Scientist: Which surface of the target, a phosphopantetheine binding protein from the Terrabacteria group, does this antibody Fv cover?

The target sequence is MRDQTVVDVVFEEWRSALGAEHPAEDDDFFAAGGDSQLALQMVSRIERRLDIRFPLEVLFIEGTLGSVLNACEERVSA

The starting design is VH: EVQLEQSGAELMKPGASVKISCKATGYTSTNSPTEWIKQRPGHSLEWIGEILHHDGVAYYNEKVKGKVTFTADASSNTAYMQLSSLTSEDSAVYYCARYHNQQEYWGQGTTLTVSS VL: DIELTQSPATLSVTPGDSVSLSCRASQSVHILLHWYQQKSHESPRLLIKYASQLMSGIPSRFSGSGSGTDFTLSINSVETEDFGVYFCQQSFLRPRTFGGGTKLDIK

Predicted complex (target, then binder):
Amino acid sequence: MRDQTVVDVVFEEWRSALGAEHPAEDDDFFAAGGDSQLALQMVSRIERRLDIRFPLEVLFIEGTLGSVLNACEERVSA
Amino acid sequence: EVQLEQSGAELMKPGASVKISCKATGYTSTNSPTEWIKQRPGHSLEWIGEILHHDGVAYYNEKVKGKVTFTADASSNTAYMQLSSLTSEDSAVYYCARYHNQQEYWGQGTTLTVSS
Amino acid sequence: DIELTQSPATLSVTPGDSVSLSCRASQSVHILLHWYQQKSHESPRLLIKYASQLMSGIPSRFSGSGSGTDFTLSINSVETEDFGVYFCQQSFLRPRTFGGGTKLDIK
């Protein structure tokens, strides 16, 4: 079961960055039209909203919305 | 404001173990990882590894496998690095660093001297 | 491990000169390359993150460029406070690695 706060924040920022209305967890950030500047902007907003340090390399190595969700959940404390 | 305060200099004998601490003060969150960096005199910086405070998961440089153990104490917002089986190659300054809210904070460094 | 090769090893300049420092990665690190300054007896200080993003509080005479394997740190009109050693660092893959450094000396 995913953390609902993480889901809400990450989906909102992913939609905002890419213009995707209904993103899926296997969507790839760069394949969906993202670039390095959009990645930095999206990640910066996620970091502020979740109060975490996000490992930006996740986008370049795995690149999927699911991988972003996983990385955020690993860093959000209960 | 955030500060990272490291424990003081250590003079150790070969074969001993030492534990270096890195305490975060003024920090509004305990979620950011602590990274540990080694610098021998006249050498570049060497990444030792990191610990995720959330679940205690640690990632180590393969070069330090079996020598280094990271731990963290959430209640005191303090990370620890233990070095075992000390040799002269472990003589260095050791730094901790944490990235939070678009800033990177470094401890003042802990000098470890291992005399044969 | 990703090797970062910095050049030159030492760069001697007069205050007011403009300089460029090079960092070359053994494989692409995309934009995950960062620049640090270390003055004598001090901890390293992050100057530039993600190839080109100047950290808050760092003078605007510092700039970074590059992506992939070739990166440059530029200092426009060097000041006396800028002398020290500069390191690049990649965060693309573990282990994170640093370059060997470029020492910026007064001529």

Colleague: Numbering sequentially along each chain, VL covers a largely hydrophobic helical patch around L40, L56, F60 and I61, with E57 alongside. VH meets a charged region including E47, R75 and the loop bearing D51 and R53. I mark binder residues VH or VL; the others are the target's. All structures and outcomes here come from comparing computed predictions, with nothing measured.

Scientist: What happens with VL H30→Y and VL I31→Y in CDR-L1?

Colleague: Predicted affinity decreases sharply. Originally both residues rest against F60, and VL I31 also meets S36 and L40. The variant cannot be placed reliably, so crowding by the larger rings is only a guess.

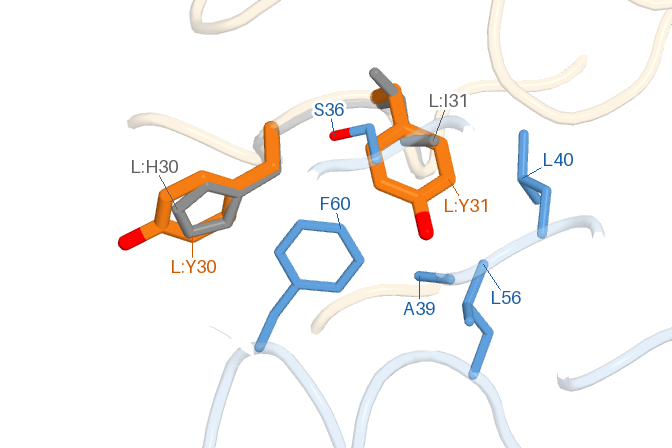
VL H30→Y and VL I31→Y overlaid on the earlier pose near S36, L40 and F60, with old side chains gray, new ones orange and target residues blue. The close-ups each come from a single predicted structure, whose polar contacts are dashed; the description keeps to bonds found in a majority of the models.

Scientist: And VH T34→S in CDR-H1 with VH N101→Q in CDR-H3?

Colleague: This variant comes out ahead in the prediction and becomes the best design so far. VH N101 only grazes D51, whereas the longer glutamine hydrogen-bonds to it. VH N31 also shifts from R75 to L50, D51 and I52. Neither residue at VH 34 makes a lasting contact, but that replacement may still contribute.

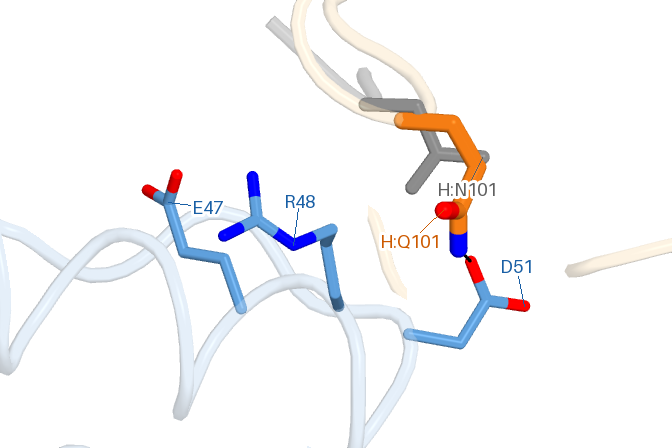
VH N101→Q with E47, R48 and D51.

Scientist: Building on that, what about VH Y99→W and VH Q102→G in CDR-H3?

Colleague: Computed binding goes down. Tryptophan keeps the tyrosine's contact with R53, but both positions lose their hydrogen bonds to E47, and VH Q101 loses its bond to D51. Leaving those acids without partners may explain the cost.

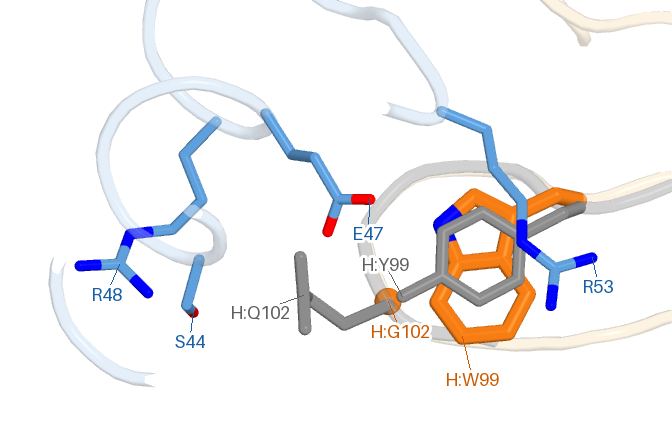
VH Y99→W and VH Q102→G near E47 and R53.

Scientist: What does VH S32→Y do in CDR-H1?

Colleague: The predicted effect is positive, and the replacement is kept. Serine has no stable contact, while tyrosine lies along D51, I52 and R53, hydrogen-bonding to D51 and the I52 backbone. That apparently outweighs the hydrogen bonds lost from VH N31 to the L50 backbone and from VH Y99 to E47.

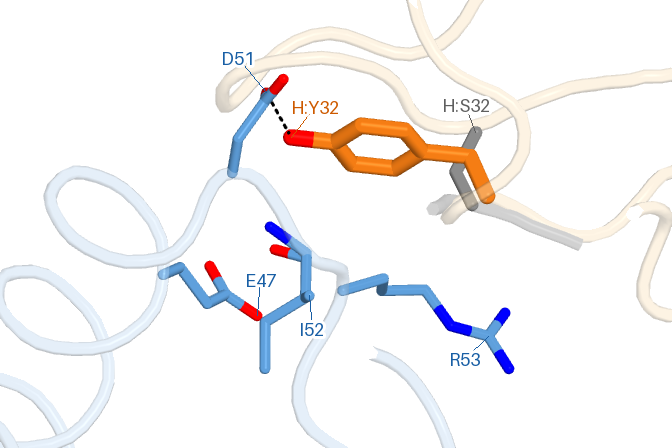
VH S32→Y beside D51, I52 and R53.

Scientist: How about VH L52→E in CDR-H2 with VL Q53→E in CDR-L2?

Colleague: In the prediction, they come out behind the best design so far. VH L52 sits against R75 and VL Q53 against L40, but the glutamates hardly reach either. No salt bridge to R75 appears, and a charge probably suits the nonpolar L40 poorly.

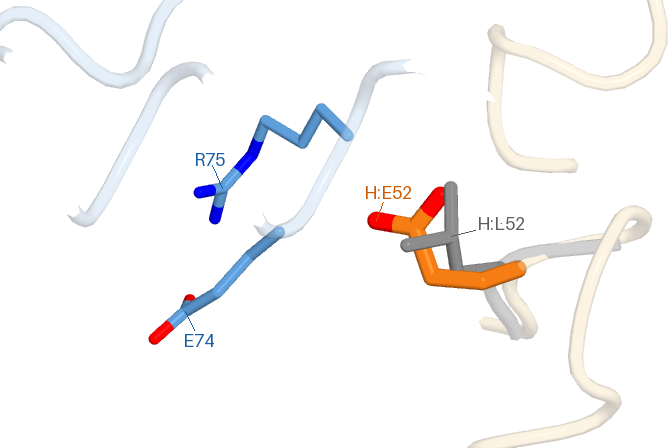
VH L52→E with E74 and R75.

Scientist: And VL R96→Y alone, in CDR-L3?

Colleague: Computed binding goes down steeply. Arginine forms a salt bridge with E57, which the neutral tyrosine merely brushes. That charge pair seems to be an important anchor.

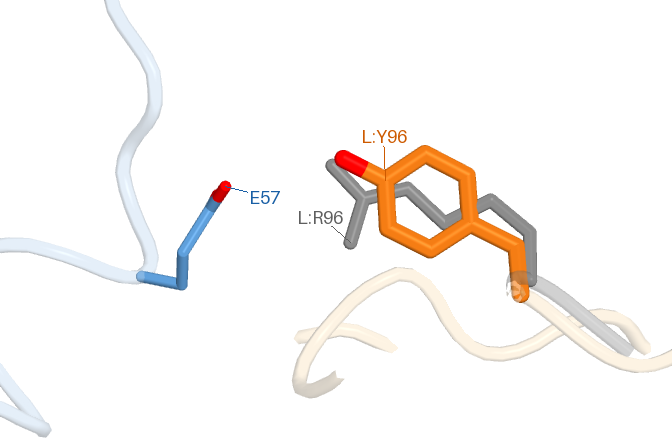
VL R96→Y beside E57.

Scientist: What follows from VH H54→N in CDR-H2 and VL L32→R in CDR-L1?

Colleague: The predicted effect is strongly negative. VH H54 normally touches S77 and hydrogen-bonds to the E74 backbone, while VL L32 nestles against L56, E57 and F60. No dependable pose emerges afterward. Arginine may fit that mostly nonpolar spot badly, but either replacement could be responsible.

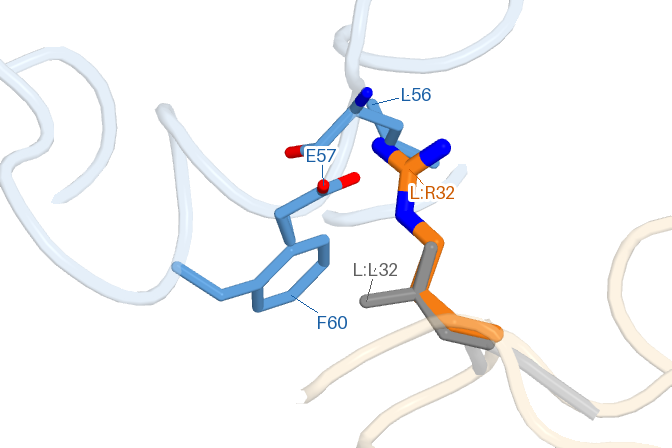
VL L32→R overlaid on the earlier pose near L56, E57 and F60.

Scientist: What about reverting with VH Q101→N, together with VL H30→S?

Colleague: That variant comes out far behind in the prediction. The shorter VH side chain loses the D51 hydrogen bond, and serine scarcely reaches F60, where the histidine ring rests. The binder also sits differently, so the damage may extend beyond these contacts.

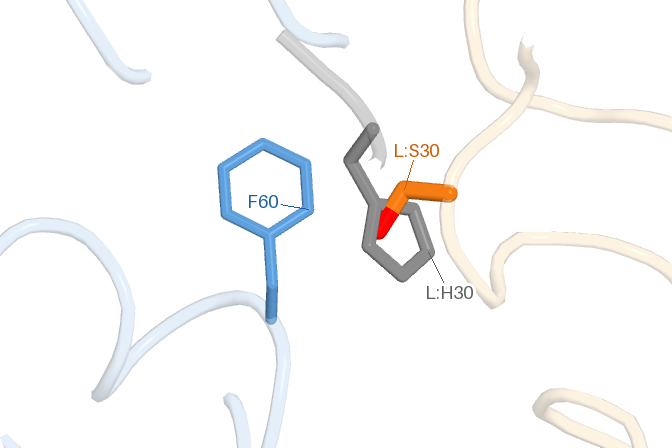
VL H30→S beside F60.

Scientist: And VH Y32→N with VH Y99→F?

Colleague: Predicted affinity decreases greatly. Asparagine touches I52 and bonds to the R53 backbone but gives up D51. Phenylalanine still lies against R53. Elsewhere, despite some new contacts, the salt bridge from VH E35 to R53 and the bond from VH Q102 to E47 disappear, suggesting a disturbed polar network.

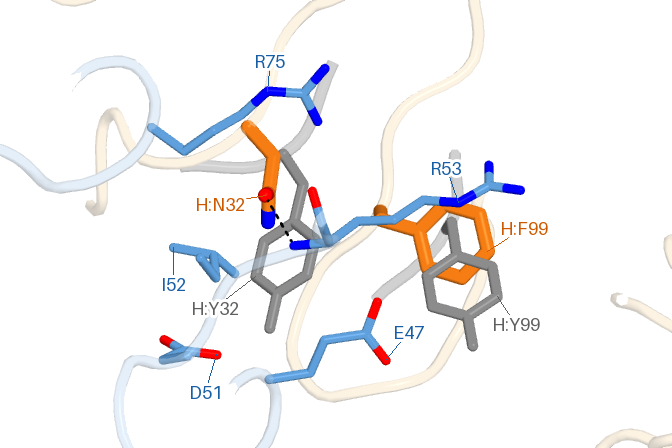
VH Y32→N and VH Y99→F near E47, D51, I52 and R53.

Scientist: How do VL I31→F and VL L32→N fare?

Colleague: Computed binding goes far down. The original aliphatic pair covers S36, L40, L56, E57 and F60, and the variant has no trustworthy placement. Added bulk at one position or polarity at the other could spoil the fit.

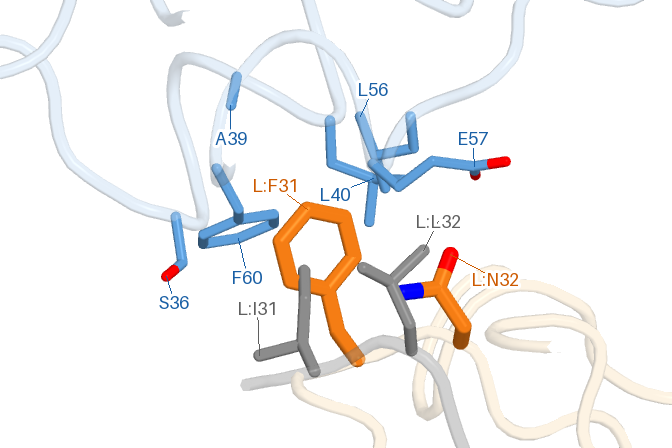
VL I31→F and VL L32→N with L40, L56 and F60.

Scientist: What about VH D55→N and VH V57→K in CDR-H2?

Colleague: Predicted affinity increases, making this the best design so far. Lysine forms a salt bridge with E74, whereas valine has no regular partner. VH 55 only skims E74 either way, though removing its negative charge may ease repulsion. VH L52 and VH Y59 also gain contacts with E74, and VL F92 with F60.

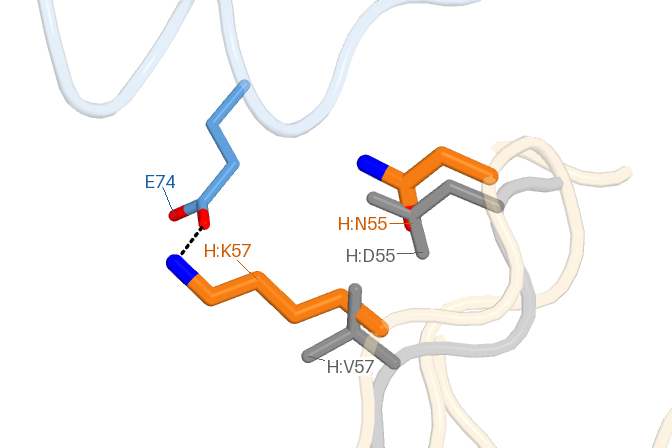
VH D55→N and VH V57→K beside E74.

Scientist: On that design, what does VH Q102→G do by itself?

Colleague: Computed binding is about unchanged, so glutamine stays. Glycine loses the E47 hydrogen bond, which seems dispensable here. That points toward VH Y99→W as the trouble in the earlier pair, although the surrounding design differs.

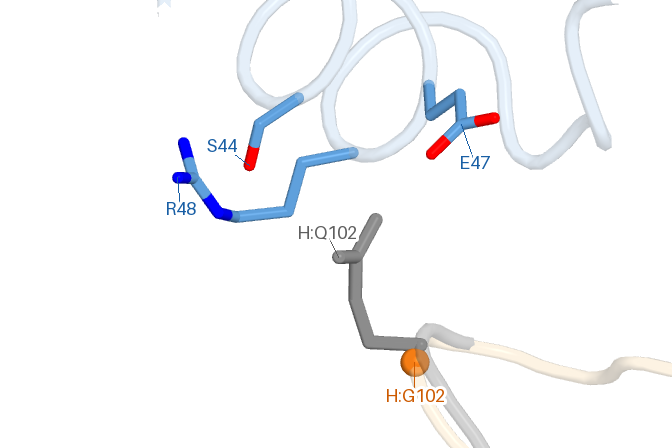
VH Q102→G near S44, E47 and R48.

Scientist: And VH K57→V with VL F92→Y in CDR-L3?

Colleague: The prediction puts this variant far behind. The E74 salt bridge vanishes and the binder changes pose. VL F92 lies against F60 and I61, whereas the tyrosine residue meets S36, hydrogen-bonding through its backbone. The costs of the two replacements cannot be separated.

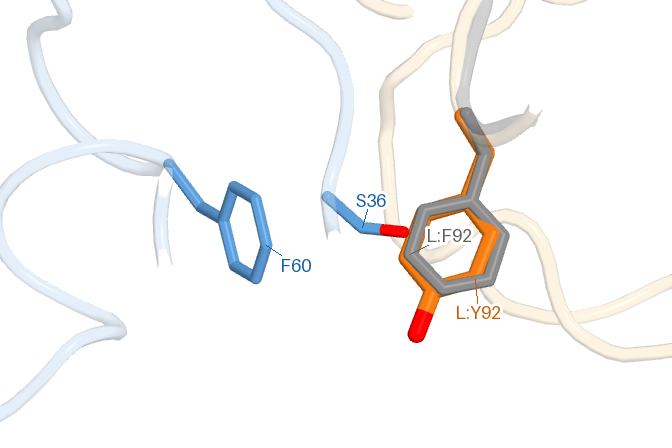
VL F92→Y near S36 and F60, with the old binder overlaid on the new pose.

Scientist: What of VH S29→H in CDR-H1 and VH Y59→L in CDR-H2?

Colleague: Their predicted effect is negative. Histidine, like serine, makes only glancing contact. Leucine cannot supply the tyrosine's hydrogen bond to E74, and VH L52 slips off R75. A new salt bridge from VL R94 to E57 apparently fails to compensate.

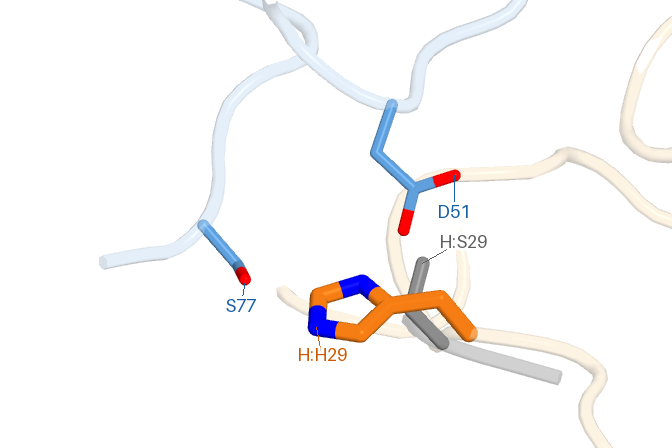
VH S29→H with D51 and S77.

Scientist: How does VH Y32→H compare?

Colleague: Predicted affinity decreases. Histidine still lies along D51, I52 and R53, but the hydrogen bond to D51 is gone. This suggests that the tyrosine's hydroxyl adds something a ring alone does not.

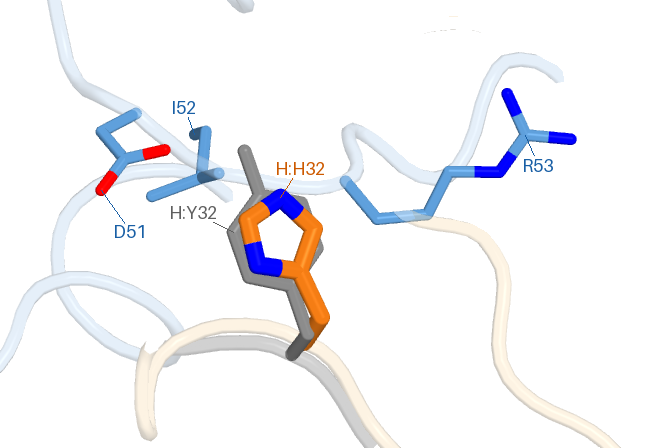
VH Y32→H beside D51, I52 and R53.

Scientist: And VL L32→F?

Colleague: Computed binding goes down drastically. Leucine fits against L56, E57 and F60, but with phenylalanine no convincing complex is predicted. Since the variants with arginine and asparagine here also fare badly, this site probably needs leucine's shape as well as its hydrophobicity.

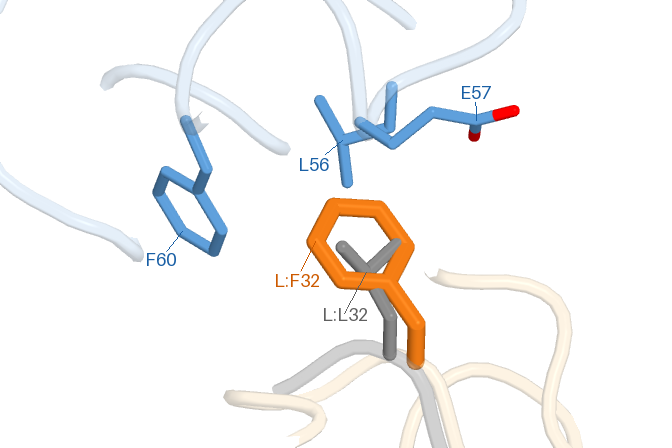
VL L32→F with L56, E57 and F60.

Scientist: Which design is best overall?

Colleague: The one combining VH S32→Y, VH T34→S, VH D55→N, VH V57→K and VH N101→Q, with VL unchanged. It comes out far ahead of the start in the prediction, with a confidently modelled interface.

Its sequence is VH: EVQLEQSGAELMKPGASVKISCKATGYTSTNYPSEWIKQRPGHSLEWIGEILHHNGKAYYNEKVKGKVTFTADASSNTAYMQLSSLTSEDSAVYYCARYHQQQEYWGQGTTLTVSS VL: DIELTQSPATLSVTPGDSVSLSCRASQSVHILLHWYQQKSHESPRLLIKYASQLMSGIPSRFSGSGSGTDFTLSINSVETEDFGVYFCQQSFLRPRTFGGGTKLDIK

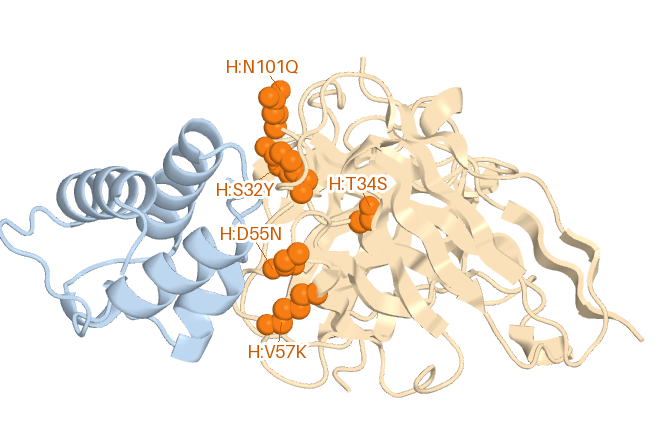
The whole final complex, with the target pale blue, the binder pale orange and side chains that differ from the start as orange spheres.

Scientist: So what does this target want from a binder?

Colleague: On the hydrophobic patch, the predictions favor leucine at VL 32, with arginine at VL 96 pairing with E57. They also favor keeping VL H30, VL I31 and VL F92 against F60, though that evidence comes from paired replacements.

On the charged side, they favor tyrosine at VH 32, covering the loop and bonding to D51. Paired replacements support VH Y99 against R53, glutamine at VH 101, and a group around E74: positive VH K57, neutral VH N55, hydrogen-bonding VH Y59 and nonpolar VH L52. The bond from VH Q102 to E47 looks optional. The predictions argue against larger rings at VL 31 or VL 32, polar side chains at VL 32, glutamates placed together at VH 52 and VL 53, and giving up the VL R96 salt bridge.